Side-chain preferences of a nanobody modelled against ribosomal protein uL13

A lone arginine, carried on a helix, was the most distinctive residue of the site studied on large ribosomal subunit protein uL13 from the Parcubacteria group. The rest of the site was formed by that helix and by neighbouring strand and loop residues. All structures were generated computationally, and effects on binding were predicted by evaluating those modelled interfaces, with nothing measured.

Target sequence: MTMARIIHTIDAADKIAGRLASQIAVLLQGKHKPSYQPNIDGGDAVHIENAGKMRFSGKKLEKKVYHRFTGYPGGIRTTRLSELFENRPEHVLRMMVQNMLPKNKLRNGMLKRLSFVKDKK

Starting nanobody (VHH): QVQLQESGGGLVQAGGSLRLSCAAAGRTSSIFATGWFRQAPGKEREFVGTMFSDISFTYYADSVKGRFIISRDNAKNTVYLQMNSLKPEDTAVYYCAAVTGPDLREEGYKYWGQGTQVTVSS

Folding the sequences together gives this model.
Amino acid sequence: MTMARIIHTIDAADKIAGRLASQIAVLLQGKHKPSYQPNIDGGDAVHIENAGKMRFSGKKLEKKVYHRFTGYPGGIRTTRLSELFENRPEHVLRMMVQNMLPKNKLRNGMLKRLSFVKDKK
Amino acid sequence: QVQLQESGGGLVQAGGSLRLSCAAAGRTSSIFATGWFRQAPGKEREFVGTMFSDISFTYYADSVKGRFIISRDNAKNTVYLQMNSLKPEDTAVYYCAAVTGPDLREEGYKYWGQGTQVTVSS
Repeated sequence: MTMARIIHTIDAADKIAGRLASQIAVLLQGKHKPSYQPNIDGGDAVHIENAGKMRFSGKKLEKKVYHRFTGYPGGIRTTRLSELFENRPEHVLRMMVQNMLPKNKLRNGMLKRLSFVKDKK
Repeated sequence: QVQLQESGGGLVQAGGSLRLSCAAAGRTSSIFATGWFRQAPGKEREFVGTMFSDISFTYYADSVKGRFIISRDNAKNTVYLQMNSLKPEDTAVYYCAAVTGPDLREEGYKYWGQGTQVTVSS
């Protein structure tokens, strides 16, 4: 079966990050297509421009933190969303999309189709 | 909490064009996507196309791709369906529908208009 995948280029500037991540997740899964089946990876590719210019609703940028286990006792590390977004905005969006995808064998393939276009050119 | 109203239906000769409108009222900022569906007599309702509310994305059923164009006017809270090169098999009641979350299956569209009849004569 030949699956035609479309590449969607989306400008993230001024988009609310949570809503944008949900939209990306729909496109990566192919849930916008009537032919969608959960066990078939028929989704599209998404290229994101300007991830660093996303907005966040309310005060999430200031207040949200992420916890990470370091793999040894007492090793919980906390990172603020504002810090992570300043340094790695593409990673923030990728994490948000990853958390909205079903946890199955197709997930990594979907995430590979999410890419970020360099802004400086 | 979202009200939708279609307009613009009518009788048109094959090969002709018609533009449908879907005016939205109420909590229109909550709309994730607006879809167009159609139902011919004796057939199941079928997907025509969808448009996301705040990014430049549209998707069309294969049967209308290249002939139908979805657009919007955000100032009027209105989504349009431009139907070109109409064929008799496009005859149906056309519905617009809205969903407020990412579930774009037909069942996920919670707000529906009343429908507008499009008849394409040969």

Residues were numbered sequentially along each chain, without an antibody numbering scheme. In the starting model, the target's Arg19 formed a salt bridge with the binder's Asp54 and hydrogen bonds with its Ser53 and Ile31. Binder residues Phe32 and Phe52 lay against the target helix, Ile55 and Phe57 spanned helix and strand, and Phe47, Tyr59 and Leu104 met the target's His32 to Pro34 loop. Each mutant was built on, and compared with, the best nanobody so far, termed the reference.

1. Tyr59Val, in CDR2, was predicted to be very harmful. The tyrosine had rested against the target's His32, Lys33 and Pro34, whereas the mutant could not be placed reliably on the target. A short, branched side chain probably could not cover this loop as a broad ring did.

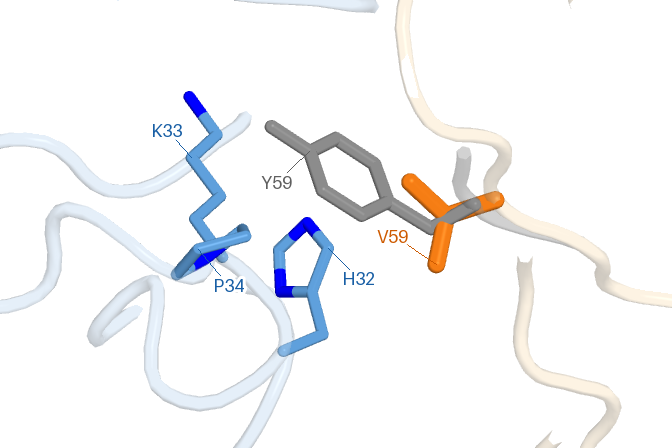
Tyr59Val is shown with target His32, Lys33 and Pro34, with the old side chain in gray, the new one in orange and target residues in blue. These views use one predicted model apiece and draw its polar contacts as dashes; a bond that most other predictions lack is treated as absent in the text.

2. Tyr59Leu was also predicted to be very harmful. No dependable binding arrangement emerged to replace the tyrosine's packing on the target loop. Leucine reaches further than valine, so extra aliphatic length was apparently no substitute for a flat ring.

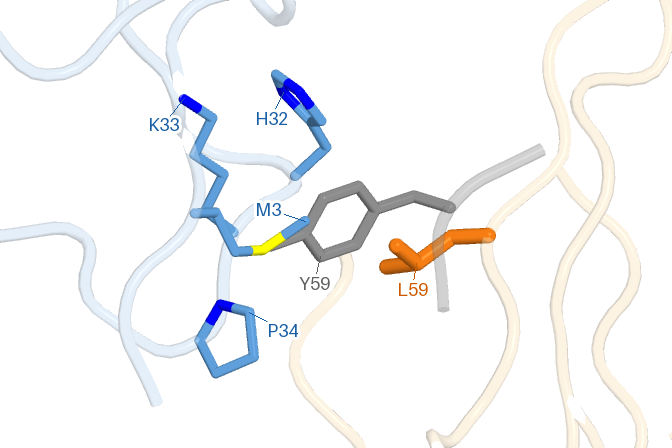
Tyr59Leu is shown with target Met3, His32, Lys33 and Pro34.

3. Ser30Asn, in CDR1, was predicted to be harmless but brought no gain, and it was not retained. Both serine and asparagine only grazed the target's Arg19, as might be expected of a peripheral position where one small polar residue could stand in for another.

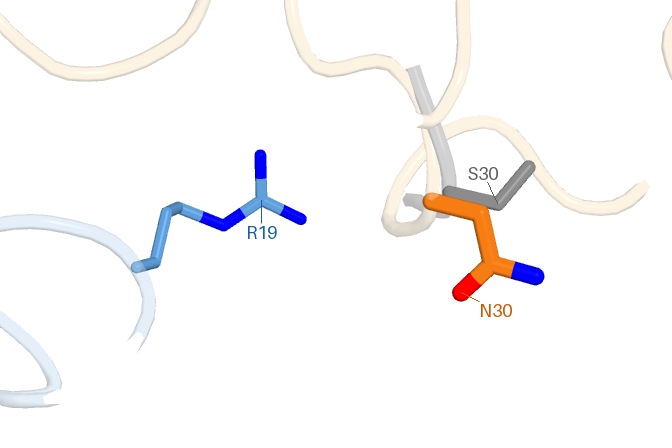
Ser30Asn appears beside target Arg19.

4. For Ile55Thr, in CDR2, the predicted effect was severely harmful. Isoleucine had packed against the target's Ile10, Lys15 and Gln23, and the mutant's placement was uncertain. Threonine keeps the branching but is smaller and bears a hydroxyl, which probably suited neither Ile10 nor the nonpolar stems of the other two residues.

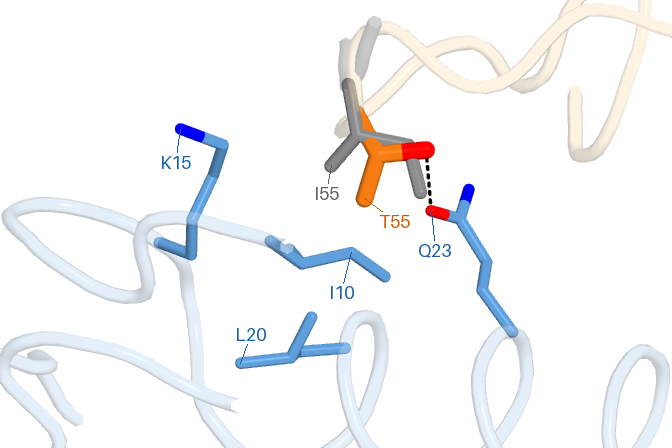
Ile55Thr is drawn with target Ile10, Lys15, Leu20 and Gln23.

5. Phe57Tyr, also in CDR2, was predicted to be harmful. The phenylalanine had lain against the target's His8, Leu27 and His32, but tyrosine gave no trustworthy model of the complex. The added hydroxyl may have lacked room between these residues.

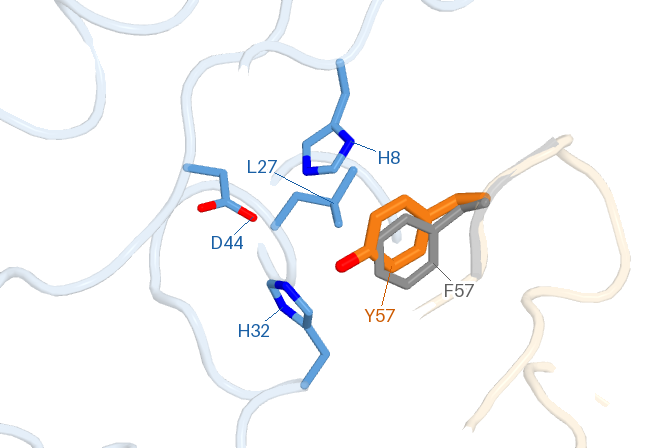
Phe57Tyr is shown with target His8, Leu27, His32 and Asp44.

6. A harmful effect was predicted for Phe52Ile. This CDR2 ring had covered Gln23, Val26 and Leu27 on the target helix, and without it the binder's position was poorly defined. Isoleucine is also hydrophobic, which suggested that the reach or shape of the ring mattered.

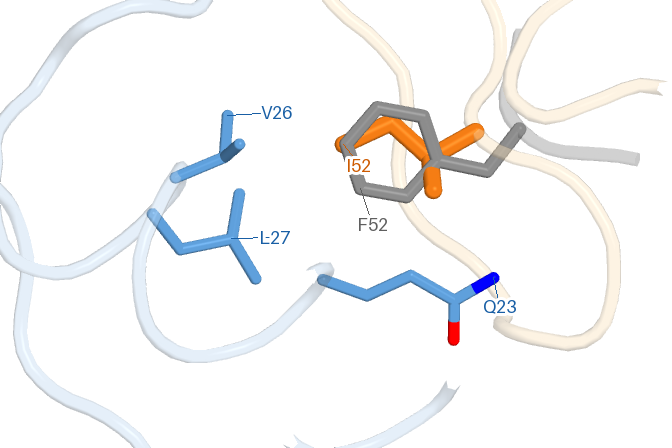
Phe52Ile appears with target Gln23, Val26 and Leu27.

7. Ser29Val, in CDR1, was predicted to be neutral, and the starting design remained the reference. Serine had made only glancing contact with the target's Arg19, while valine formed a backbone hydrogen bond to it. Such a bond requires no particular side chain, and here it brought no evident advantage.

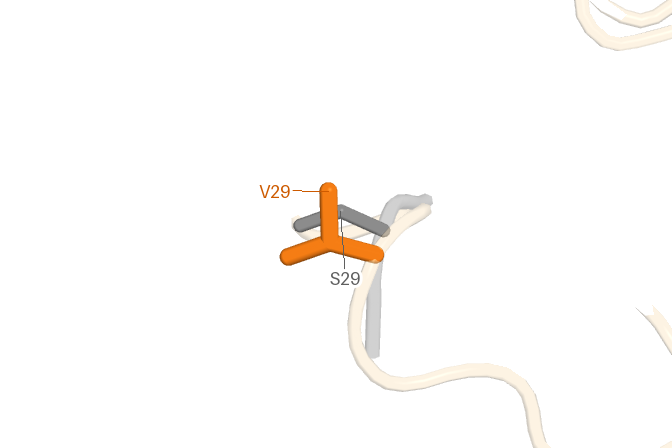
Ser29Val is shown with no target residue near enough to be drawn.

8. Tyr59Arg was predicted to be strongly harmful. The tyrosine's contacts with target His32, Lys33 and Pro34 gave way to a complex that could not be modelled with confidence. A positive charge near Lys33 may have been unfavorable, although loss of the aromatic ring was the simpler explanation, since it also covered valine and leucine.

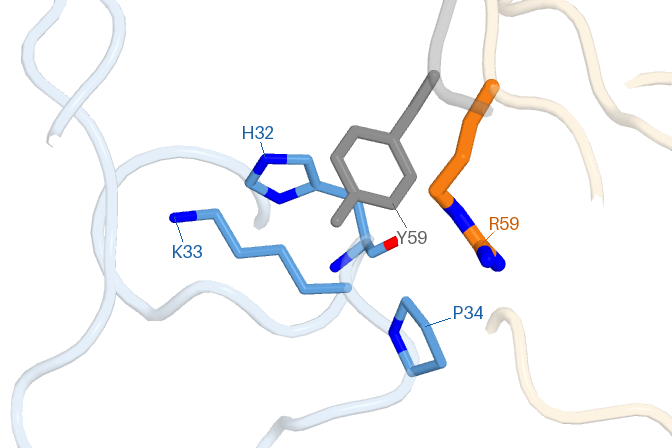
Tyr59Arg is drawn with target His32, Lys33 and Pro34.

9. Phe57Trp was harmful in the prediction. Where phenylalanine had fitted against the target's His8, Leu27 and His32, the larger indole yielded no reliable arrangement. Together with the tyrosine mutant, this suggested that space at position 57 was limited.

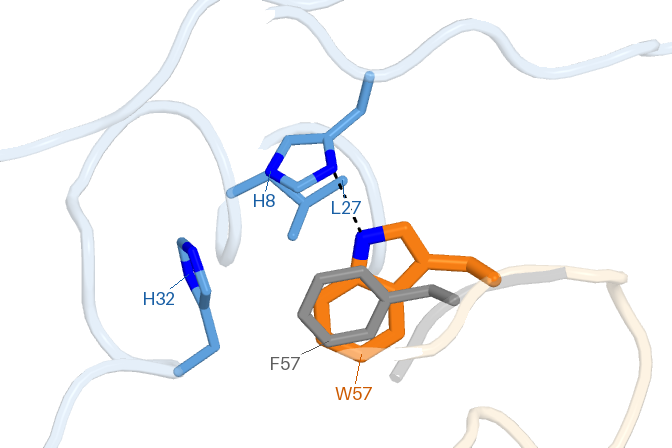
Phe57Trp is shown with target His8, Leu27 and His32.

10. Thr50Ile, in CDR2, was predicted to be helpful, and this mutant became the reference. Neither residue touched the target consistently. Nearby, the binder's Ser53 exchanged its hydrogen bond to target Arg19 for a backbone hydrogen bond to target Gln23. The more hydrophobic side chain may have adjusted how CDR2 sat, but the contacts did not establish a cause.

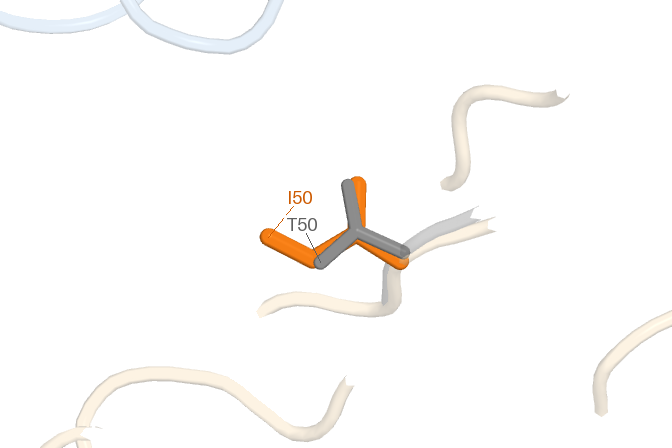
Thr50Ile appears with no target residue close enough to be drawn.

11. Ile31Gln, in CDR1, was predicted to be very harmful. Its backbone hydrogen bond to the target's Arg19 persisted, and the binder's Asp54 gained packing against that arginine, but binder Ser53 lost its backbone bond to target Gln23. These shifts did not clearly account for so large an effect. The isoleucine may have supported the conformation of the binder's own loops.

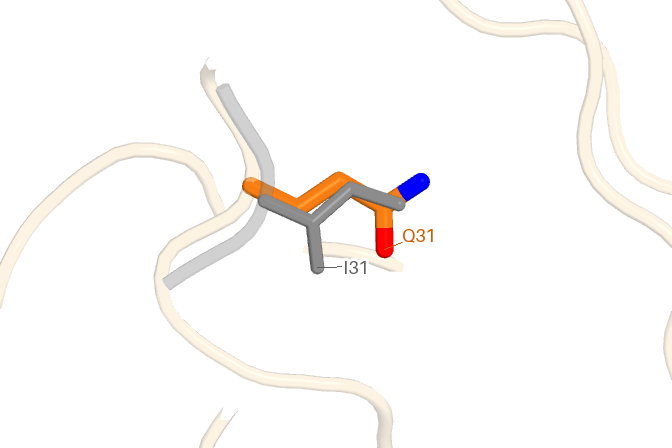
Ile31Gln is shown without target residues, as none lay close enough.

12. The prediction for Phe52Met was again one of harm. Methionine kept the contacts with target Gln23, Val26 and Leu27, while the binder's Asp54 and Leu104 gained packing on target Arg19 and Lys31, respectively. Touching the same residues was thus insufficient. As with isoleucine, a nonaromatic side chain probably matched the helix surface less well than a rigid ring.

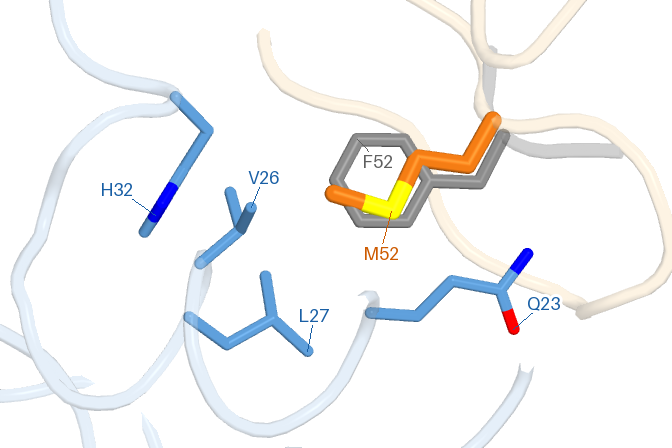
Phe52Met is drawn with target Gln23, Val26, Leu27 and His32.

13. Val99Ala, in CDR3, was predicted to be helpful and was carried forward, making Thr50Ile+Val99Ala the reference. Neither valine nor alanine had a persistent contact with the target, so the contacts left the gain unexplained. An effect on packing within the nanobody was one possibility.

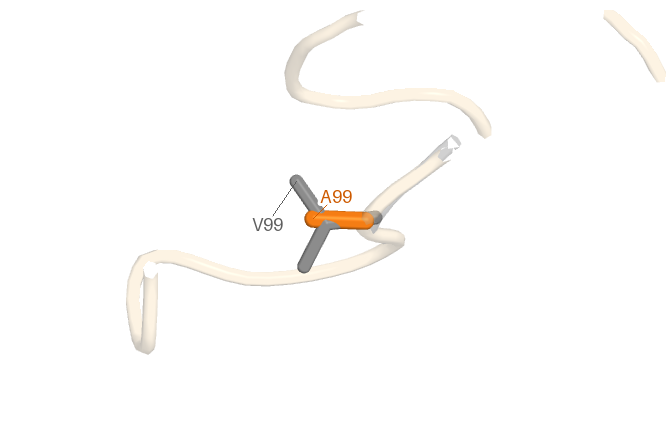
Val99Ala is shown with no target residue within drawing distance.

14. Tyr59Phe was predicted to be harmless, though no improvement, and tyrosine was kept. Phenylalanine lay against the same target residues, His32, Lys33 and Pro34. Set beside the valine, leucine and arginine mutants, this implied that the aromatic ring was the important feature and the hydroxyl was dispensable.

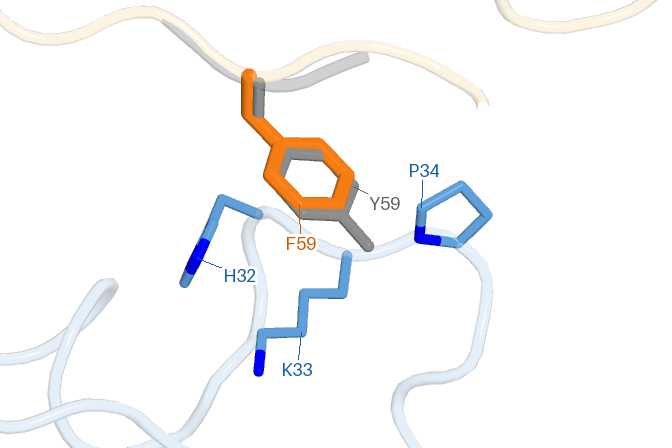
Tyr59Phe appears with target His32, Lys33 and Pro34.

15. Phe57Leu had an essentially neutral predicted effect and was not adopted. Leucine still met the target's His8 and Leu27 but no longer its His32, and the binder's Tyr59 gained contact with target Ile6. Unlike position 59, this position appeared not to need a ring.

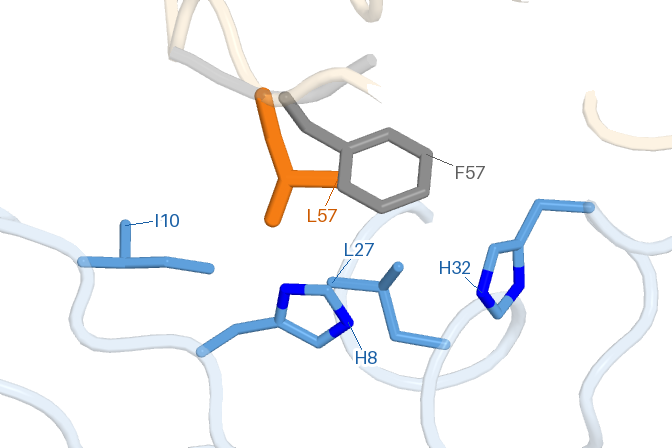
Phe57Leu is shown with target His8, Ile10, Leu27 and His32.

16. Phe32Ile, in CDR1, was predicted to be highly harmful. Phenylalanine had stretched across Ser22, Gln23 and Val26 of the target helix, and the mutant found no convincing position on the target. The branched side chain probably could not reproduce that flat contact, although only this replacement was examined.

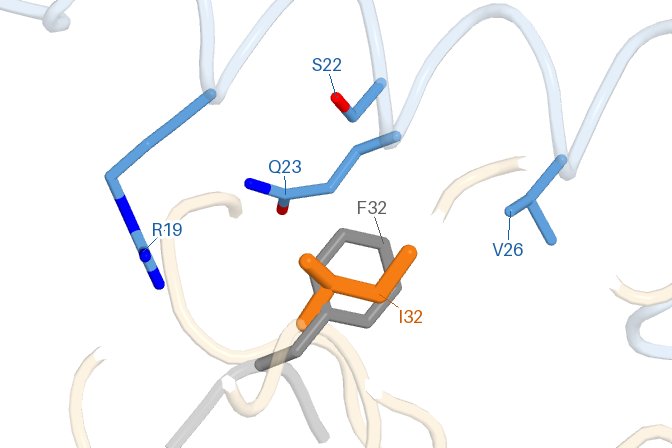
Phe32Ile is drawn with target Arg19, Ser22, Gln23 and Val26.

17. Phe57Ala was predicted to be helpful and entered the reference. Alanine retained contact with the target's His8 and Leu27 and gave up His32, while the binder's Ile50 now reached His32 and its Tyr59 reached target Ile6. Removing bulk may have let these neighbours settle closer. That reading fitted the whole series, in which larger rings were harmful and leucine was neutral, although the rings were tested on an earlier reference.

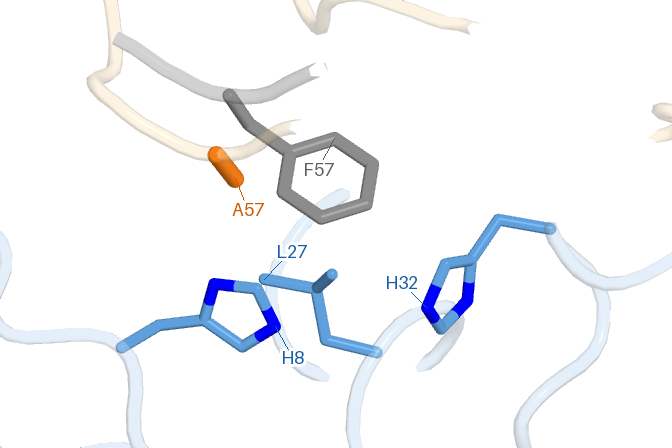
Phe57Ala is shown with target His8, Leu27 and His32.

The best design overall was Thr50Ile+Phe57Ala+Val99Ala. It was predicted to be far better than the starting nanobody, and its interface was modelled with confidence.

Final sequence: QVQLQESGGGLVQAGGSLRLSCAAAGRTSSIFATGWFRQAPGKEREFVGIMFSDISATYYADSVKGRFIISRDNAKNTVYLQMNSLKPEDTAVYYCAAATGPDLREEGYKYWGQGTQVTVSS

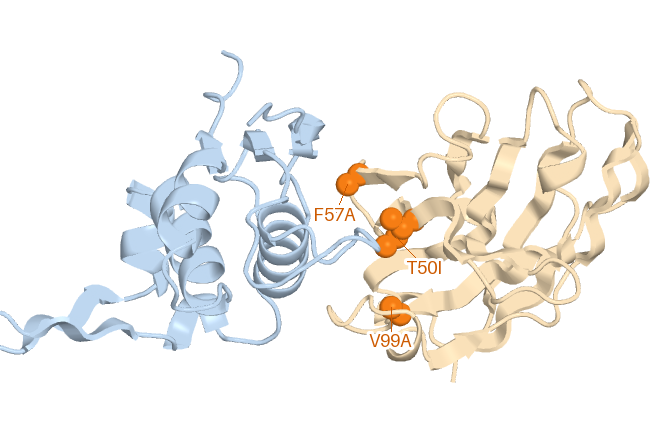
The whole final complex is shown with the target in pale blue, the binder in pale orange and the side chains of Thr50Ile+Phe57Ala+Val99Ala as orange spheres.

Taken together, the predictions favored an interface carried by aromatic and hydrophobic binder residues: phenylalanines at 32 and 52 against the target helix, tyrosine or phenylalanine at 59 against the target's His32 to Pro34 loop, and isoleucine at 55 beside target Ile10. In the final model, the target's Arg19 was held by a salt bridge from binder Asp54, which was never varied, and by backbone hydrogen bonds with binder Ser29 and Ile31.

Around this core, the predictions favored alanine at binder positions 57 and 99 and isoleucine at 31 and 50, while positions 29 and 30 each tolerated the one substitution tried. They disfavored nonaromatic replacements at 32, 52 and 59, the polar residues tried at 31 and 55, and rings larger than phenylalanine at 57.